The target was a DUF6522 family protein from Roseobacteraceae.

Target sequence: MKLSLANGQVTVDGADLAPLLAMEPDGLRRKMRDGDVRILSETGEGDDAGRQRVTFWTKQWRVRLTCDAEGVVVKQSRARIGP

Starting nanobody (VHH), numbered sequentially along the chain: QVQLAESGGGLVQPGGSLRLSCSASGGISRFRYVGWYRQAPGKQRELVASIFRANLILTNYADSVKGRFTISRDNVEKRVYLEMNNLKPEDTAVYYCNAFRGGTDYWGQGTQVTVSS

In silico complex, binder last:
Amino acid sequence: MKLSLANGQVTVDGADLAPLLAMEPDGLRRKMRDGDVRILSETGEGDDAGRQRVTFWTKQWRVRLTCDAEGVVVKQSRARIGP
Amino acid sequence: QVQLAESGGGLVQPGGSLRLSCSASGGISRFRYVGWYRQAPGKQRELVASIFRANLILTNYADSVKGRFTISRDNVEKRVYLEMNNLKPEDTAVYYCNAFRGGTDYWGQGTQVTVSS
């Protein structure tokens, strides 16, 4: 999976992201619109310089994607955080 | 109070291209969610594409337009665009810009796109 990076901005297609959050693309679109998905973007430091990590939270899941400077996802993880 | 305005519709031959533009009074940049919807006569309004901006940009497309349409956001012109390529007769519809904020949908008046030979 590759994210698009331009001017420090990550762009992702909902069809690619939604399965990682155990959702349908239209469901993810609605949850994002309604503010029901929290998002954190972090720039890597030290040994992770040049990488970005993006974290998504829903009520049930935390998903983390780490990508390199070209936008290639090099790590992903999903943890259950609610019922 | 908020008014959305669409432009760029018209008549085009199959295979042609159009670019729709959406602006808002007070600036479209105030909206994290902007979508393009369309409605053909006798059909329900359907989502064509949407763009959501937060710490990342999330785009979504209807299956029928994937690979042919591109939604984008331009901070310089403060507009949201729908670039439509390889247009087909089934793309004929009124296209509406939608923005969503604070639980409220805002809609433009629509712009007609007609694809006919």
């Amino acid at each position: 999976m590759k994210l698009s990076l331009a001017n420090g901005q990550v762009t992702v297609d909902g069809a690619d992201l939604a399965p990682l959050l155990a959702m349908e693309p239209d469901g993810l679109r609605r949850k994002m619109r309604d503010g029901d998905v929290r998002i954190l973007s972090e720039t890597g430091e030290g040994d992770d310089a040049g990488r970005q990590r993006v974290t998504f939270w829903t009520k049930q899941w935390r998903v983390r994607l780490t990508c390199d400077a070209e936008g290639v996802v090099v790590k992903q993880s999903r943890a259950r955080i609610g019922p | 109070q908020v008014q959305l305005a669409e432009s760029g519709g018209g008549l085009v031959q199959p295979g042609g291209s159009l670019r729709l533009s959406c602006s808002a009074s007070g600036g479209i940049s105030r909206f994290r969610y902007v979508g393009w919807y369309r409605q053909a006569p006798g059909k329900q309004r359907e989502l064509v594409a949407s763009i959501f901006r937060a710490n990342l940009i999330l785009t979504n497309y209807a299956d029928s337009v994937k690979g042919r349409f591109t939604i984008s956001r331009d901070n310089v012109e403060k507009r949201v665009y729908l670039e439509m390529n390889n247009l087909k007769p089934e793309d004929t519809a009124v296209y509406y810009c939608n923005a969503f904020r604070g639980g409220t949908d805002y809609w433009g008046q629509g712009t007609q796109v007609t694809v006919s030979s």

All structures and effects on binding described here were predicted by computation, not measured.

The first candidate was L56A/L58K, both in the binder's CDR2. Leu56 had rested against the target's Val10, Val12, Ile39 and Phe56, and Leu58 against its Val12, Gly14, Leu28 and Met32. The candidate ranked far lower than the parent sequence, with no reliable model of the complex. Shrinking one leucine and replacing the other with a charged residue probably undermined a hydrophobic contact surface.

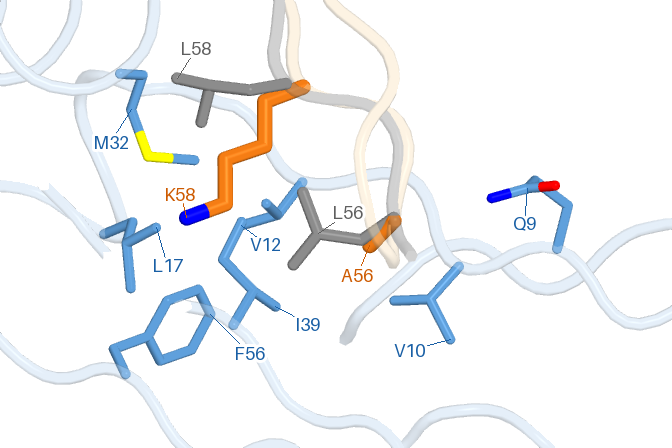
L56A/L58K laid onto the parent's pose near target Val10, Val12, Met32, Ile39 and Phe56, with old side chains gray, new ones orange and target residues blue. Only one of the repeated predictions is pictured each time, with dashes for its possible hydrogen bonds; the text goes by what most predictions agree on, which may be fewer bonds.

L58N/F100L changed the same Leu58 along with CDR3's Phe100, which lay against target Arg33. It ranked much lower, and its placement on the target was uncertain. An amide would be poorly suited to the nonpolar surroundings of position 58, though the lost aromatic ring may also have mattered.

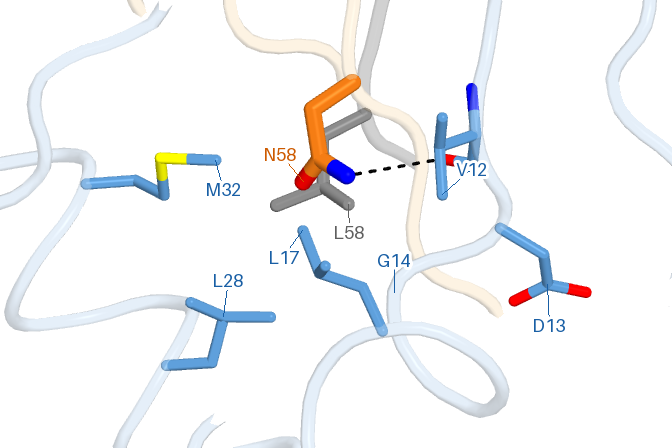
L58N with target Val12, Gly14, Leu28 and Met32.

In R53L/L56D, the swaps replaced CDR2's Arg53, which only grazed target Gln9, and Leu56 in its hydrophobic pocket. The rank fell steeply, and no dependable binding mode emerged. The likelier cause was Asp56, since burying a carboxylate among valines and isoleucine means stripping away its water without compensation.

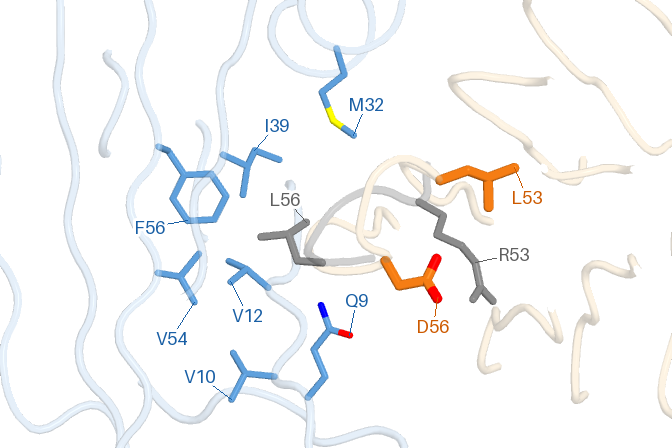
R53L/L56D with target Gln9, Val10, Val12, Ile39 and Phe56.

L56K/F100N removed the leucine from that pocket and the ring beside target Arg33. This candidate ranked far below the parent sequence and could not be placed with confidence. A positive charge seemed no more welcome at 56 than a negative one, although Asn100 could have shared the cost.

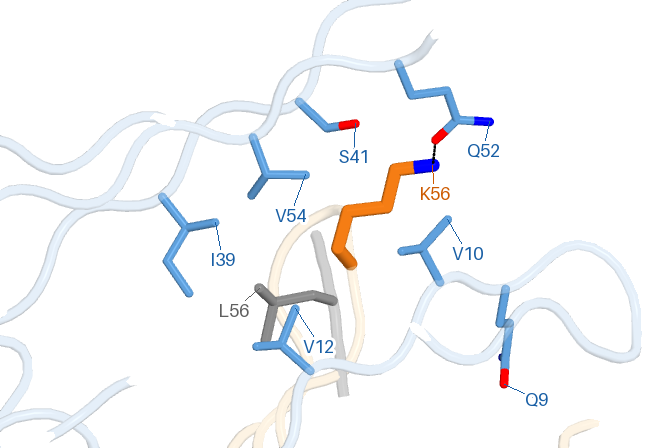
L56K with target Val10, Val12, Ile39 and Val54.

L56R/T59Y paired another swap of Leu56 with one of Thr59, whose backbone hydrogen-bonded to the backbone of target Val12 and Gly14. It ranked much lower, again without a trustworthy complex. Arginine is both long and charged, a probable mismatch for the pocket, and the tyrosine's effect could not be separated from it.

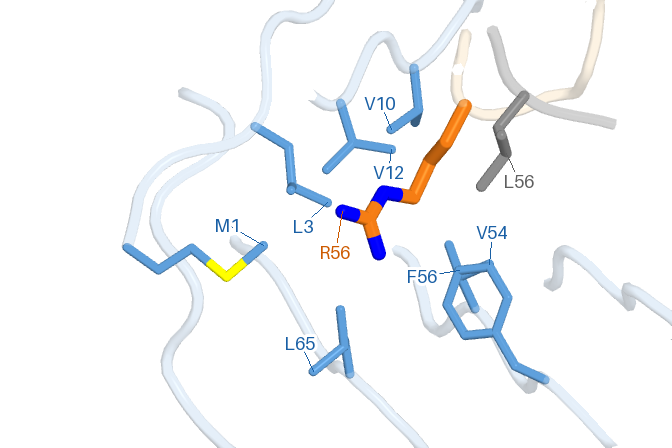
L56R overlaid on the parent's pose, with target Val10, Val12, Val54 and Phe56.

Y33W/D105T moved to the other loops. CDR1's Tyr33 had hydrogen-bonded to target Arg29 and leaned on both Arg29 and Arg33, while CDR3's Asp105 only brushed Arg33. The pair ranked far lower. Trp33 kept Arg33 but lost Arg29, and Thr105 made no lasting contact. Binder Leu56 reached target Val54, but Phe52 left Arg33 and Asn55 lost its hydrogen bond to the backbone of Ile39. Tryptophan lacks tyrosine's hydroxyl, and its bulk may have displaced neighbouring contacts.

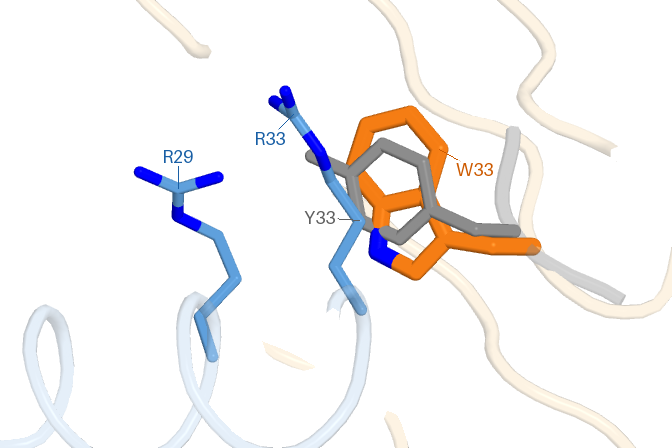
Y33W with target Arg29 and Arg33.

L56Y/I57R changed the pocket leucine and the adjacent Ile57, which lay across target Gln9 and Thr11 and paired its backbone with Val10 and Val12. A large drop in rank followed. Arg57 kept the pairing and hydrogen-bonded to Gln9, but Tyr56 met Met32, Ile39 and Phe56 while losing both target valines. Binder Phe52 and Asn55 also lost their links to Arg33 and Ile39, respectively. The tyrosine was probably too large to sit where leucine had.

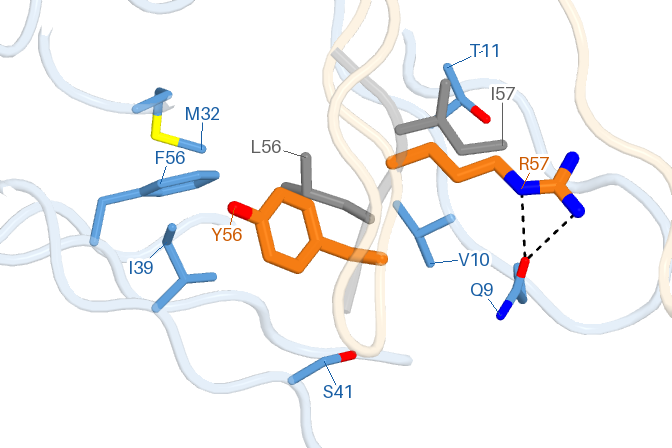
L56Y/I57R with target Gln9, Val10, Thr11, Met32, Ile39 and Phe56.

N55A/L56V replaced Asn55, hydrogen-bonded to the backbone of target Ile39, and Leu56, nestled among target Val10, Val12, Ile39 and Phe56. It ranked higher and became the parent sequence. Ala55 touched Ile39 and Leu40 and made a backbone hydrogen bond to Gln9. Val56 exchanged Val12 for Val54 and kept the rest of the pocket. Compact nonpolar side chains may have let the loop settle more closely, but neither swap was tested alone.

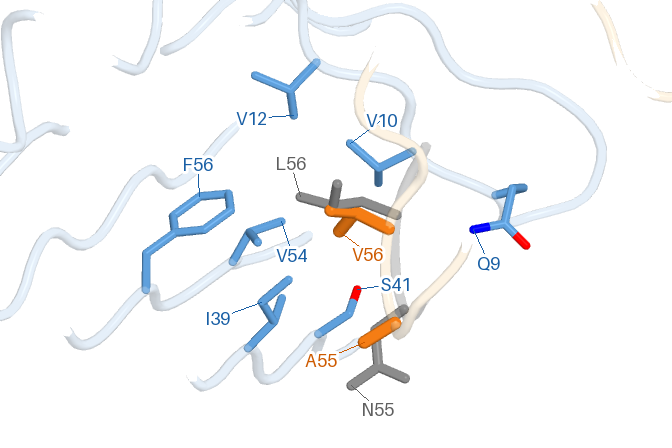
N55A/L56V with target Gln9, Val10, Val12, Ile39, Val54 and Phe56.

A54I/T59D altered CDR2's Ala54, at the fringe of target Gln9 and Ile39, and Thr59, backbone-paired with target Val12 and Gly14. The candidate ranked far lower. Ile54 made contact with Ile39 and the pairing survived, but Asp59 sat close to the target's Asp13, and binder Asn60 lost touch with Arg29. Repulsion between the aspartates was a plausible cause.

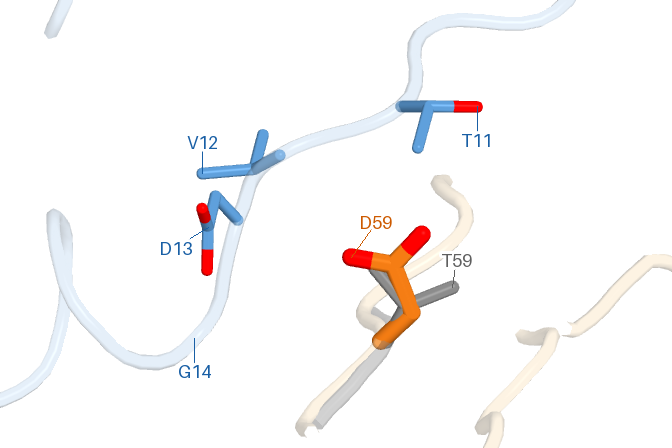
T59D with target Thr11, Val12, Asp13 and Gly14.

V34F/F52V combined a swap at CDR1's Val34, which had no steady contact with the target, and one at CDR2's Phe52, which lay against target Met32 and Arg33. This ranked above the parent sequence and replaced it. Val52 retained only Met32, and Phe34 stayed out of the interface. The contacts did not explain the gain, which might have come from relieved crowding or altered packing within the nanobody.

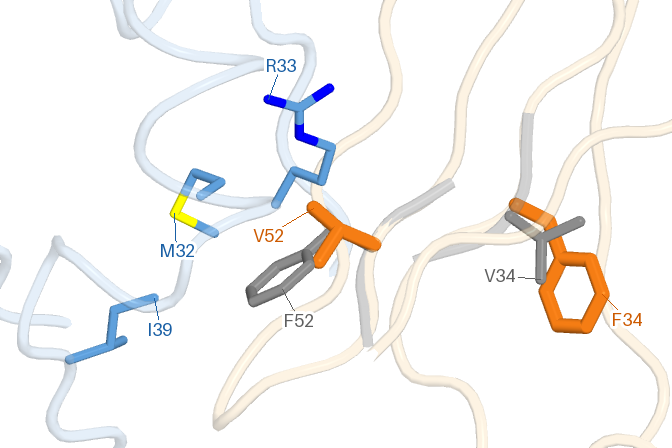
V34F/F52V with target Met32, Arg33 and Ile39.

R32T/I57L changed CDR1's Arg32, in glancing contact with target Met32 and Gly35, and Ile57, over target Gln9 and Thr11. The rank was about the same, so the parent sequence stayed. Thr32 drew away from the target, while Leu57 reproduced isoleucine's packing and backbone bonds. The arginine apparently contributed little, and either isomer seemed to serve at 57.

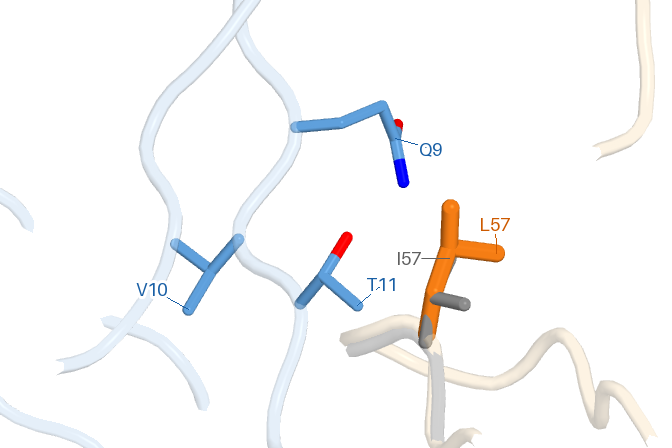
I57L with target Gln9, Val10 and Thr11.

R32Q/F100L replaced that peripheral arginine and the Phe100 ring against target Arg33. It ranked much lower. Gln32 had no persistent contact, and Leu100 still touched Arg33. Since Arg32 had just appeared dispensable, suspicion fell on position 100: an aromatic face can form a cation–π interaction with arginine, whereas leucine cannot.

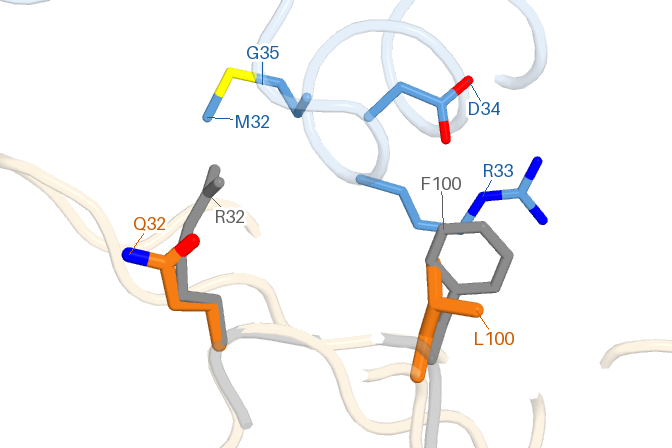
R32Q/F100L with target Met32, Arg33, Asp34 and Gly35.

S50T/I57L added a methyl group to CDR2's Ser50, which touched target Arg29, and repeated the swap over target Gln9 and Thr11. It ranked roughly level with the parent sequence and was not kept. Both new residues preserved the old contacts, although binder Tyr33 no longer packed against Arg29. These conservative changes evidently left the fit much as it was.

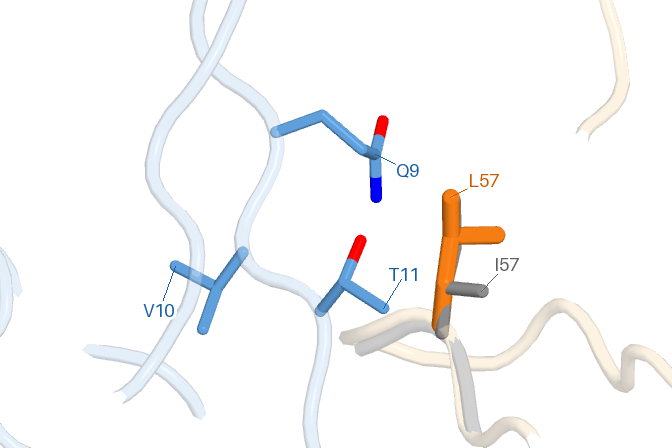
I57L beside target Gln9, Val10 and Thr11.

F31I/L58V changed CDR1's Phe31, which made no steady target contact, and Leu58, among target Val12, Gly14, Leu28 and Met32. The candidate ranked higher, and both swaps were carried forward. Ile31 remained clear of the target, and Val58 kept only Met32, so added contact could not account for the result. Valine's preference for extended backbone may have steadied the CDR2 strand while keeping the site nonpolar, unlike the earlier lysine and asparagine. Ile31 could also have helped indirectly.

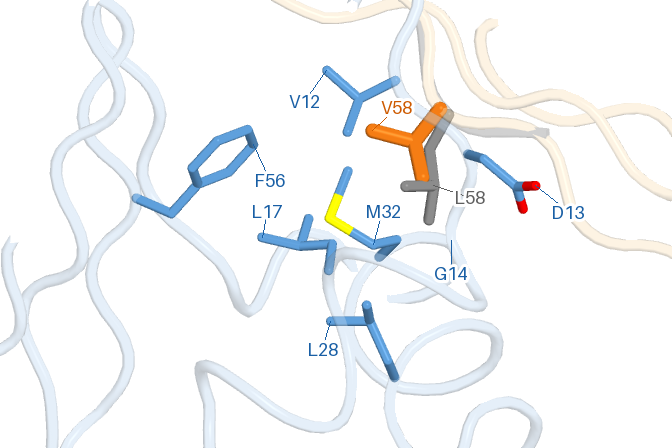
L58V with target Val12, Gly14, Leu28 and Met32.

A55F/F100E replaced Ala55, next to target Ile39 and Leu40, and Phe100, next to target Arg33. It ranked far below the parent sequence. Phe55 showed a backbone hydrogen bond to Gln9 and kept Ile39 but lost Leu40. Glu100 still touched Arg33, yet the new salt bridge to that arginine came from binder Asp105, and binder Asn60 lost Arg29. The charge pairing apparently failed to offset the missing ring at 100, the bulk at 55, or both.

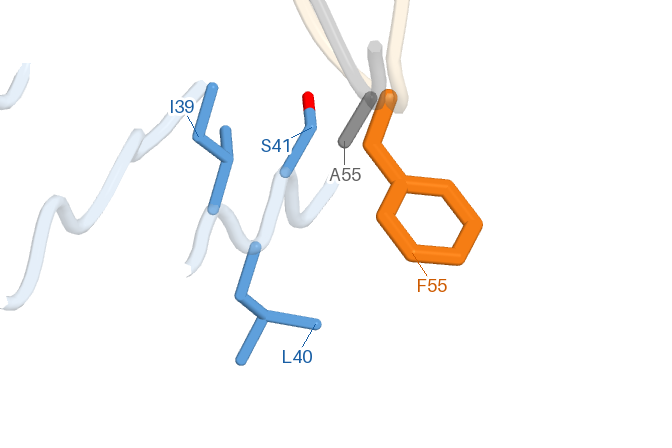
A55F with target Ile39, Leu40 and Ser41.

S50T/V56T put threonine in place of Ser50, beside target Arg29, and Val56, among target Val10, Ile39, Val54 and Phe56. This candidate ranked lower. Thr50 kept its contact, but Thr56 lost Phe56 and binder Asn60 lost Arg29. S50T had seemed harmless before, which pointed to position 56. Threonine has nearly valine's shape, so the likely cost was a hydroxyl in a hydrophobic pocket.

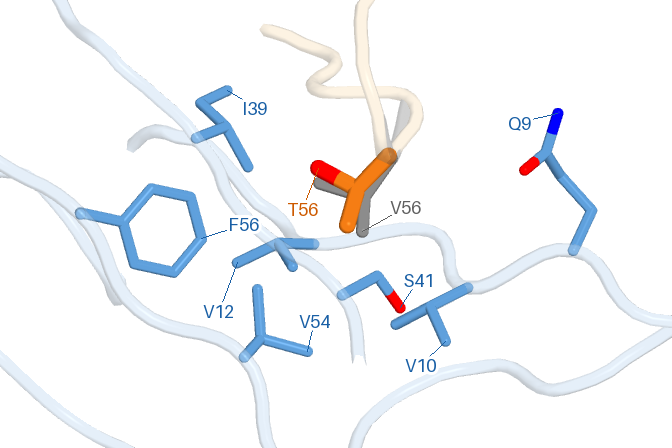
V56T with target Val10, Ile39, Val54 and Phe56.

R32H/R53Y exchanged Arg32, which skimmed target Met32, Arg33 and Gly35, and Arg53, which by then had no stable target contact. The rank hardly moved, and the parent sequence was retained. His32 held no lasting contact and Tyr53 only grazed Gln9, consistent with both positions lying at a tolerant rim.

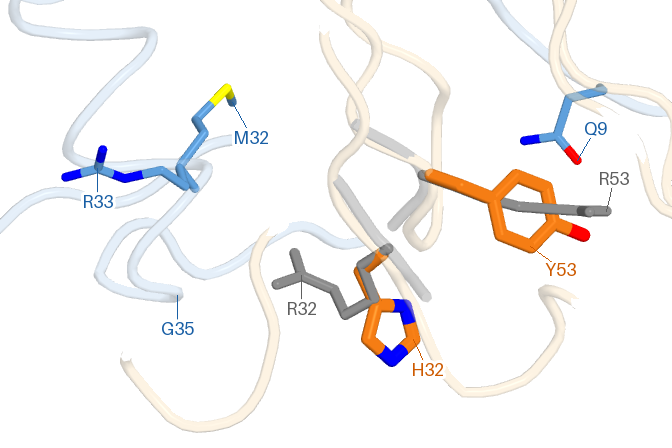
R32H/R53Y with target Gln9, Met32, Arg33 and Gly35.

S50R/A55V enlarged Ser50, against target Arg29, and Ala55, against target Ile39 and Leu40. It ranked much lower. Val55 added contact with Ser41 and a backbone hydrogen bond to Gln9. Arg50 formed a salt bridge with Asp26 but also brought its positive charge close to Arg29. Binder Tyr33 and framework Leu47 both lost Arg29, and Tyr33 hydrogen-bonded to the backbone of Met32 instead. Disruption around Arg29 probably outweighed the salt bridge, though Val55 may have contributed.

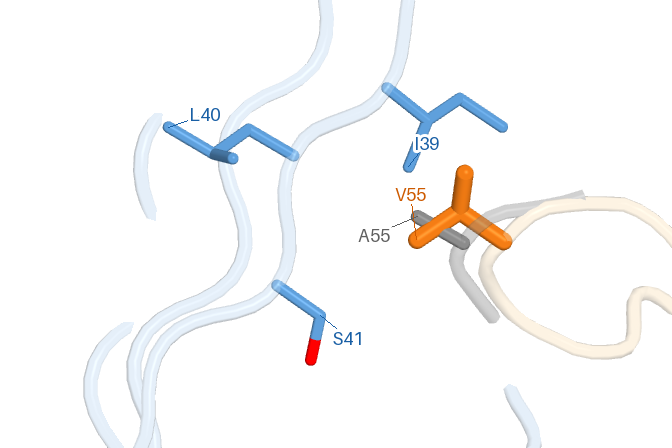
A55V with target Ile39, Leu40 and Ser41.

The best design overall was the F31I/L58V candidate, carrying F31I/V34F/F52V/N55A/L56V/L58V relative to the start. It ranked far higher than the starting nanobody, and its interface was predicted with confidence.

Final sequence: QVQLAESGGGLVQPGGSLRLSCSASGGISRIRYFGWYRQAPGKQRELVASIVRAAVIVTNYADSVKGRFTISRDNVEKRVYLEMNNLKPEDTAVYYCNAFRGGTDYWGQGTQVTVSS

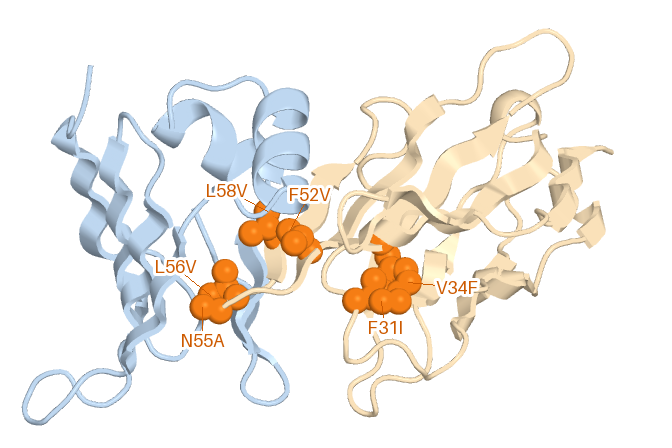
The whole final complex, with the target pale blue, the binder pale orange and side chains that differ from the start as orange spheres.

The predictions favored a binder whose CDR2 ran along the target's strand, with the backbones of Ile57 and Thr59 bonded to target Val10, Val12 and Gly14. Isoleucine or leucine suited 57. Position 56 called for a compact aliphatic side chain, with valine in the best design, to fill the pocket of target Val10, Ile39, Val54 and Phe56. Small nonpolar residues were favored nearby: alanine at 55 against target Ile39 and Leu40, and valines at 52 and 58 against target Met32. On the target's helix, Arg29 was best served by binder Tyr33, supported by Leu47, Asn60 and serine or threonine at 50, and Arg33 by the rings of Tyr33 and Phe100. Binder positions 32 and 53 appeared flexible in what they accepted.

The predictions disfavored charged, polar or aromatic residues at 56, lysine or asparagine at 58, tryptophan at 33 and loss of the ring at 100. They also argued against enlarging 55 and against like charges, whether an acid at 59 near target Asp13 or an arginine at 50 near target Arg29. Because swaps came in pairs, these preferences remained inferences, best supported at the repeatedly varied positions 56 and 100.